# Substitutions in a nanobody against Chordopoxvirus fusion protein

Target, a bacterial protein annotated as Chordopoxvirus fusion protein (possibly one domain of it): MLNTLSIAETQKRTEELLLRLSENQRDMRKELKETRKQVGGLSMTVGYGLEDRAYKAMPGLLQRDFGIEVTSRLTRKFVRDNKGSDIEINIVGDGLRKNQKILIAGESKSQLSKNDIDRFIKKKLNRLEGIFPDIFPVLITFMIAQPDVEDYAKEKGIALYYSYDL

Starting nanobody, numbered sequentially along the chain: QVQLQESGGGLVQAGGSLRLSCTTSGFTSGLNVVSWFRQAPGEEREFVGAIAVSTGATYYADSVKGRFTISRDNAKNTFYLQMNSLKTEDTAVYYCAATNFFVISESFMQYWGQGTQVTVSS

The two are predicted to dock like this:
């Protein structure tokens, strides 16, 4: 019967270590949640800043690059979609080209991927079909996620501007 | 590069029907709108109708609404203009056009066919 007290003391130490690990893990999860919330808040603030710059710059860019005269203030607003539901369009306004009306519809992404382009088409542009016969889609970003995103946007009929264009 | 070729034009009596085809080839994955235009001699080219490729939504000029129908084949490489109840005023060269933009307006069309003659006799 050697070290019976030593065995009990080892079990007590093990239980204390497991409790500290559990507390540290809980603390790490709490810190991770707060960090994610802060990152989420920062990302949203950056996106609004990019769109605010776009509202000022886009009329000049659209006239220069596409001959589109922006005839209304570019704003964020809700639009009724083709099924009677509301969708939010982050950049929307009216334009004219060669005396023909066109809707300007856009959004920003901090980093633009091909998947983001596909989602913009599916979740925004397709839902406006049947309501607005002429839509001029625009995406604005700080950077692209893949080397071929510019070509992909052009292929999909979407004008792409970078933050440094604004 | 997208290429468009019209076919199916010809001579038809007033009240008759004709179907035009627009066959697309090349890098067509980005096409968003296919439109039909027509031009009579001495006239400006005018919009006839369009189809939004992804949704199938169709648009028609008032002068052809109810008489003309735009459709697409199951292989999605050919677009049709079905013209019913034809009038002498429908006599024109008919063009298909396409664009990657989400617009039906002529000024944004990126690709054009060569045109096919439709003549409606009385």
């Amino acid at each position: 019967m050697l070290n019976t007290l030593s065995i009990a003391e080892t079990q007590k130490r093990t239980e204390e270590l497991l409790l500290r690990l559990s507390e540290n893990q809980r603390d790490m999860r709490k810190e991770l949640k707060e960090t994610r919330k802060q990152v989420g808040g920062l990302s949203m603030t950056v996106g609004y800043g990019l769109e605010d710059r776009a509202y000022k710059a886009m009329p000049g860019l659209l006239q220069r690059d596409f001959g589109i005269e922006v005839t209304s203030r570019l704003t964020r607003k809700f639009v009724r979609d083709n099924k009677g539901s509301d969708i939010e369009i982050n950049i929307v306004g009216d334009g004219l080209r060669k005396n023909q009306k066109i809707l300007i519809a856009g959004e920003s992404k901090s980093q633009l991927s091909k998947n983001d382009i596909d989602r913009f088409i599916k979740k925004k542009l397709n839902r406006l079909e049947g309501i607005f016969p002429d839509i001029f889609p625009v995406l604005i970003t700080f950077m692209i996620a893949q080397p071929d995103v510019e070509d992909y946007a052009k292929e999909k009929g979407i004008a792409l501007y970078y933050s440094y264009d604004l | 590069q997208v290429q468009l070729q019209e076919s199916g034009g010809g001579l038809v009596q007033a009240g008759g029907s004709l179907r035009l085809s627009c066959t697309t080839s090349g890098f067509t994955s980005g096409l968003n709108v296919v439109s039909w235009f027509r031009q009579a001699p001495g006239e400006e080219r005018e919009f006839v109708g369009a189809i939004a490729v992804s949704t199938g939504a169709t648009y028609y000029a008032d002068s052809v609404k109810g008489r003309f129908t735009i459709s697409r084949d199951n292989a999605k490489n050919t677009f049709y203009l079905q013209m019913n109840s034809l009038k002498t005023e429908d006599t024109a060269v008919y063009y298909c056009a396409a664009t990657n933009f989400f617009v039906i307006s002529e000024s944004f069309m990126q690709y054009w066919g060569q045109g096919t003659q439709v003549t409606v006799s009385s």

All structures and effects on binding described here come from computer modelling, not from measurement.

## V103K

The first mutant puts lysine in place of binder V103, a CDR3 residue that rests against target I102 and D134. Computed binding goes down sharply, and no reliable complex is predicted. A long, charged side chain probably fits poorly here, even beside an aspartate. The starting design remains the running best.

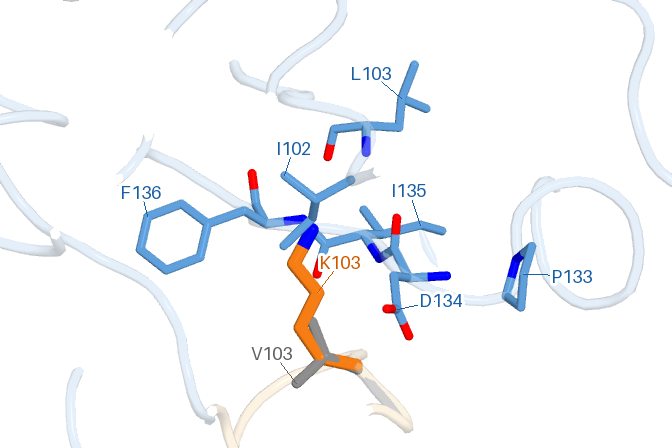
V103K laid onto the earlier design's pose near target I102 and D134, with the old side chain gray, the new one orange and target residues blue. In every panel, a dashed line is a polar contact in that particular model; the text follows the consensus of the predictions, so the two can differ.

## F108W

Binder F108, in CDR3, lies against target I68, R97, I102 and F136. Changing it to tryptophan is expected to enhance affinity greatly, and this mutant becomes the running best. W108 touches the same residues, so its larger ring may cover this mostly hydrophobic patch more fully. Elsewhere, binder S107 gains a hydrogen bond to target Q100, while binder F101 loses contact with target F66 and G157, and binder V103 with target I102.

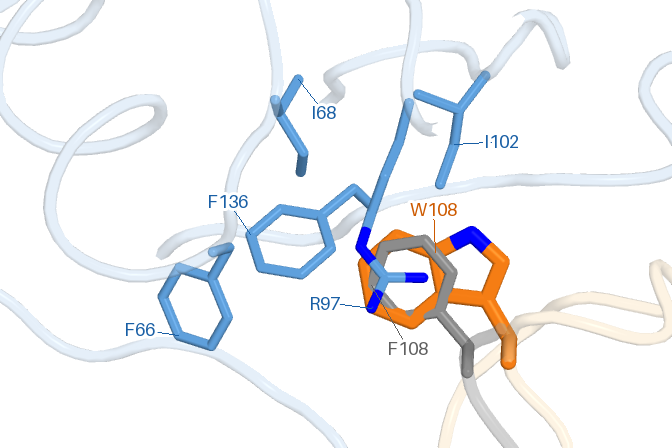
F108W among target I68, R97, I102 and F136.

## V103Y

Tyrosine replaces binder V103, which now touches only target D134. The substitution is predicted to be severely damaging and is discarded. The nanobody has no dependable placement on the target, perhaps because the site lacks room for an aromatic ring.

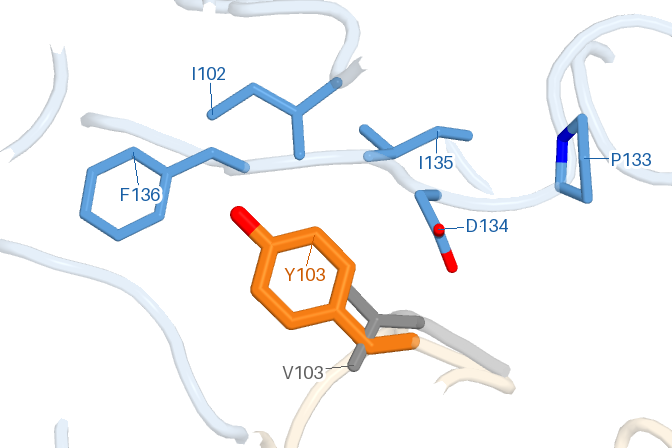
V103Y beside target I102, D134 and F136.

## F101T

Binder F101, whose ring reaches from CDR3 to target F136, becomes threonine. Predicted binding is greatly reduced, so phenylalanine stays. No convincing bound structure emerges. A small polar side chain presumably cannot replace the contact between two aromatic rings.

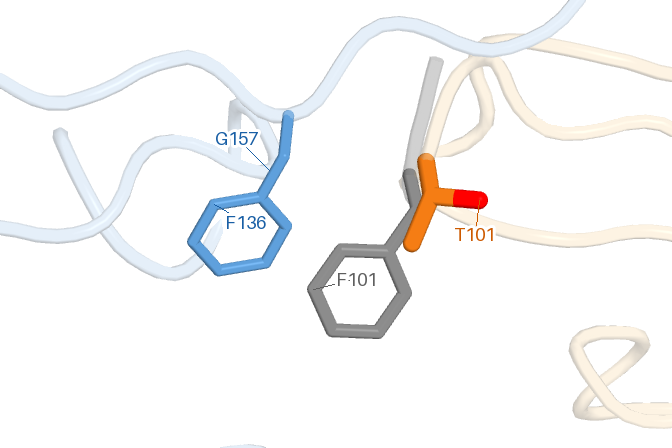
F101T laid onto the earlier design's pose, with target F136 and G157.

## V103T

Threonine at binder position 103 keeps the shape of the valine that meets target D134, but exchanges a methyl group for a hydroxyl. Computed binding falls steeply, and the mutant is set aside. Its binding mode is uncertain. Since size hardly changes, polarity is the likely problem: burying a hydroxyl is costly unless it finds a hydrogen-bond partner.

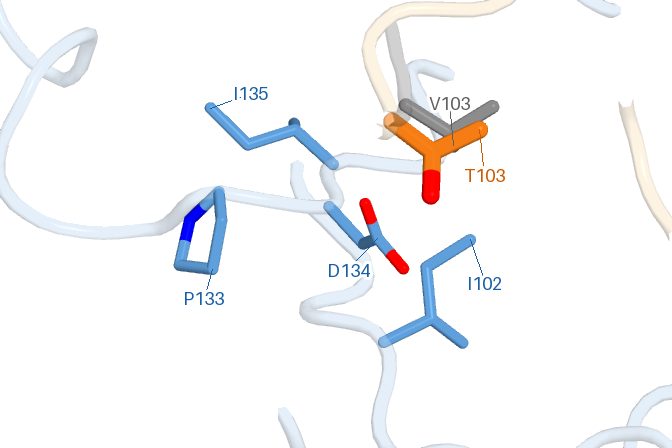
V103T laid onto the earlier design's pose, near target I102, P133 and D134.

## I104R

In CDR3, binder I104 leans on target P133 and hydrogen-bonds through its backbone to target D134. With arginine here, predicted binding is essentially unchanged, and the running best keeps isoleucine. R104 preserves both interactions and adds a hydrogen bond to the backbone of P133. Its aliphatic stem may stand in for isoleucine while the charged tip stays near water.

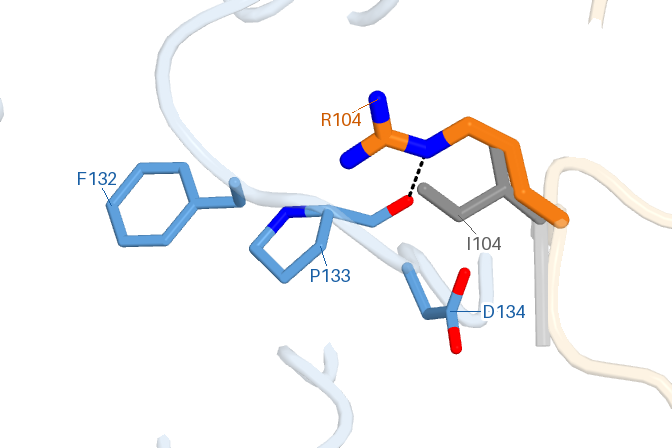
I104R with target F132, P133 and D134.

## S54P

Proline replaces binder S54, a CDR2 residue hydrogen-bonded to N126 on a target helix. This is expected to reduce affinity substantially and is not kept. P54 only grazes N126. In CDR3, binder S105 loses its backbone bond to target D134, and binder S107 trades a hydrogen bond with target Q100 for one with R97. Proline lacks a hydroxyl and restricts the backbone, and either feature could explain the loss.

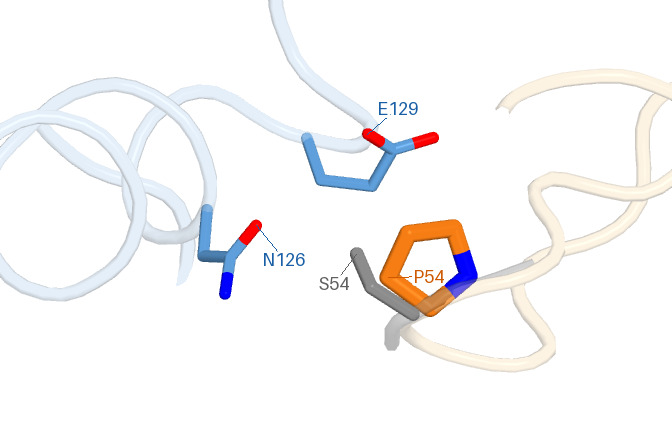
S54P beside target N126 and E129.

## F102K

Binder F102, in CDR3, sits among target I121, L125, I135 and P137, and its backbone hydrogen-bonds to that of I135. On substitution with lysine, computed binding drops a long way, and the running best stands. The complex cannot be modelled with confidence. A charge is probably unwelcome in a pocket lined with hydrocarbon.

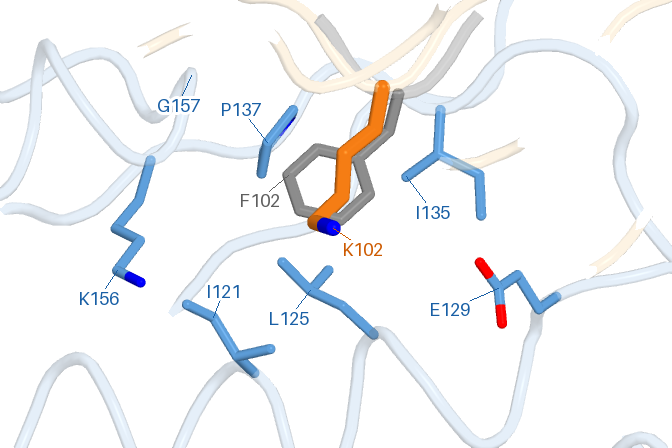
F102K among target I121, L125, I135 and P137.

## S105N

Asparagine replaces binder S105, a CDR3 residue that hydrogen-bonds to target D134 through both backbone and side chain. The change is predicted to be highly damaging, so serine is retained. No trustworthy bound arrangement is found. Although asparagine can form hydrogen bonds, its larger amide may not match the close geometry that serine achieves.

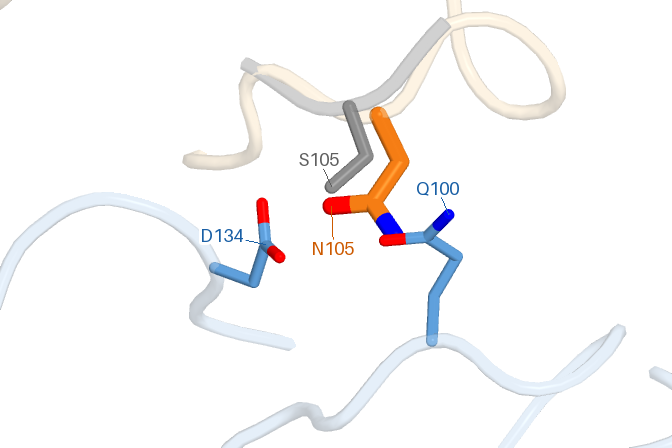
S105N with target Q100 and D134.

## T55N

Binder T55, in CDR2, touches target N126 and E129 and hydrogen-bonds to the latter. Asparagine is predicted to be tolerated, with no clear gain, and is not carried forward. N55 still lies against E129 but bonds instead to the backbone of N126, while binder S105 gains a hydrogen bond to target Q100. The polar interactions gained and lost appear roughly to balance.

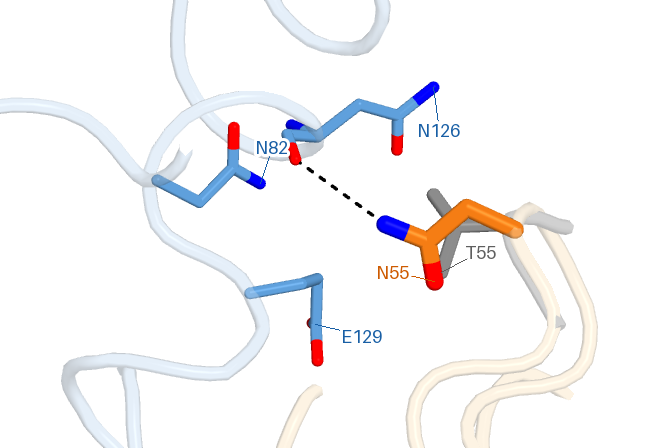
T55N near target N82, N126 and E129.

## S105D

This mutant exchanges binder S105, the hydrogen-bond partner of target D134, for aspartate. Predicted binding is much reduced, and the substitution is dropped. There is no well-defined complex to inspect, but neighboring carboxylates would probably repel. Neutral asparagine also fares badly, so added bulk or loss of the hydroxyl may matter as much as charge.

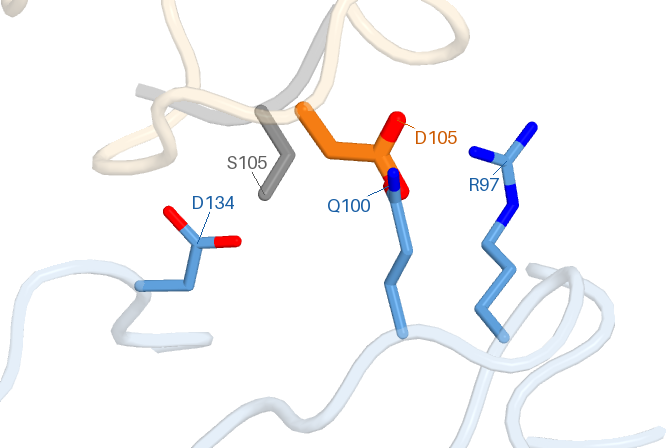
S105D laid onto the earlier design's pose, with target R97, Q100 and D134.

## V103A

Binder V103, lying against target D134, is shortened to alanine. Computed binding goes up, and V103A joins F108W in the running best. A103 still touches D134, and binder S107 loses its hydrogen bond to target Q100, so the contacts do not explain the gain. Taken with lysine, tyrosine and threonine, the result suggests a tight site suited to a small nonpolar residue.

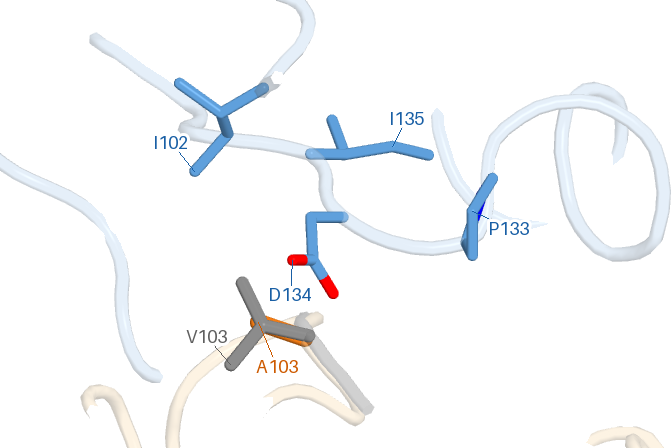
V103A beside target I102, P133 and D134.

## F102I

Isoleucine replaces binder F102 in the pocket formed by target I121, L125, I135 and P137. The substitution is expected to reduce affinity markedly, and phenylalanine stays. The mutant has no reliable docked position. As both lysine and isoleucine do poorly, the pocket seems to need the reach and flat shape of a ring as well as hydrophobicity.

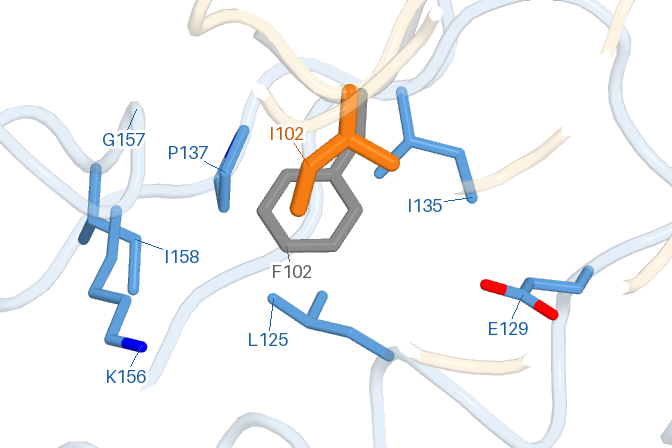
F102I with target L125, I135 and P137.

## S107T

Binder S107, in CDR3, hydrogen-bonds to target R97 through backbone and side chain, and touches target K98. Threonine leaves predicted binding about the same, so the running best is unaltered. T107 keeps the backbone bond and the K98 contact but loses the side-chain bond, which suggests that this bond contributes little.

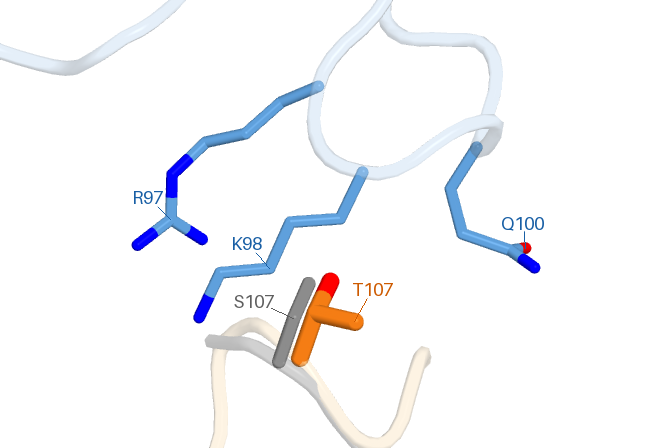
S107T near target R97, K98 and Q100.

## S107D

Aspartate now replaces binder S107, next to the positively charged target residues R97 and K98. Computed binding goes down heavily, and the mutant is rejected. The nanobody is modelled in a different orientation, with the backbone of D107 bonded to target K101 and its former contacts gone. These contacts do not reveal the cause, but opposite charges nearby are no guarantee of a useful salt bridge.

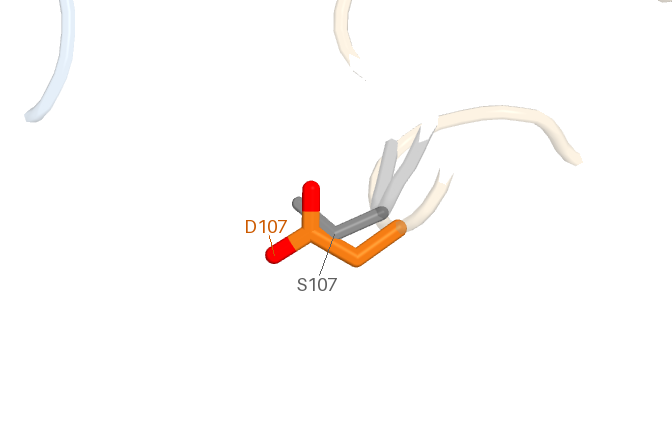
S107D, with the old binder laid onto the new pose.

## I104V

Binder I104, which touches target P133 and bonds through its backbone to target D134, is trimmed to valine. Predicted binding is improved, making this mutant the running best. V104 retains both interactions and adds a hydrogen bond between its backbone and that of P133. The shorter side chain may let the two main chains settle together, although the result with arginine suggests that a long one can be accommodated.

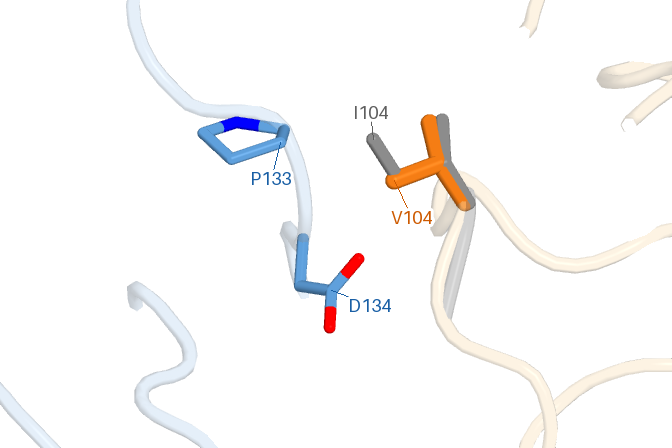
I104V with target P133 and D134.

## F101W

Tryptophan replaces binder F101, whose only partner in the running best is target F136. The substitution is predicted to be advantageous and is kept. W101 touches F136 and also reaches target F66 and G157, restoring contacts lost when F108W was introduced. Together with the threonine result, this suggests that the site rewards a broad aromatic surface.

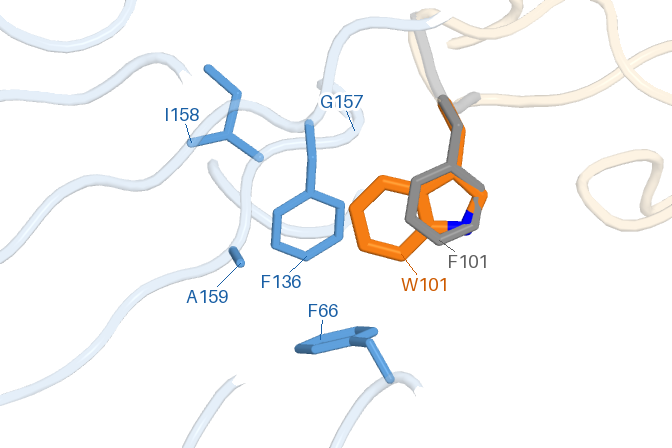
F101W among target F66, F136 and G157.

## F101W, V103A, I104V and F108W together

The best design overall carries these four CDR3 substitutions. Its predicted binding is greatly improved over the start, and its interface is modelled with confidence.

Final sequence: QVQLQESGGGLVQAGGSLRLSCTTSGFTSGLNVVSWFRQAPGEEREFVGAIAVSTGATYYADSVKGRFTISRDNAKNTFYLQMNSLKTEDTAVYYCAATNWFAVSESWMQYWGQGTQVTVSS

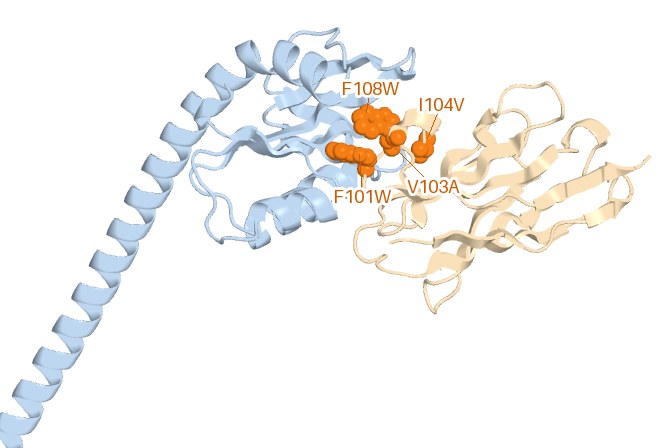
The whole final complex, with the target pale blue, the binder pale orange and the side chains that differ from the start as orange spheres.

## What the target wants from a binder

The predictions favor an interface carried by three aromatic CDR3 residues. Phenylalanine at binder position 102 fills the pocket of target I121, L125, I135 and P137, while tryptophans at binder positions 101 and 108 cover the hydrophobic surface around target F136. Between them, compact residues are favored along target P133 and D134: alanine at binder position 103, valine at 104 and a hydrogen-bonding serine at 105.

Polar contacts complete the modelled interface, including binder S54 with target N126, and binder S107 with target R97. Binder S29, N32, Y59 and N100 also form hydrogen bonds, though their importance is untested. There is some latitude at binder positions 55, 104 and 107, which accept asparagine, arginine and threonine, respectively.

In the binder, the predictions argue against removing the ring at 101 or 102, adding bulk or polarity at 103, placing proline at 54, using asparagine or aspartate at 105, and introducing aspartate at 107.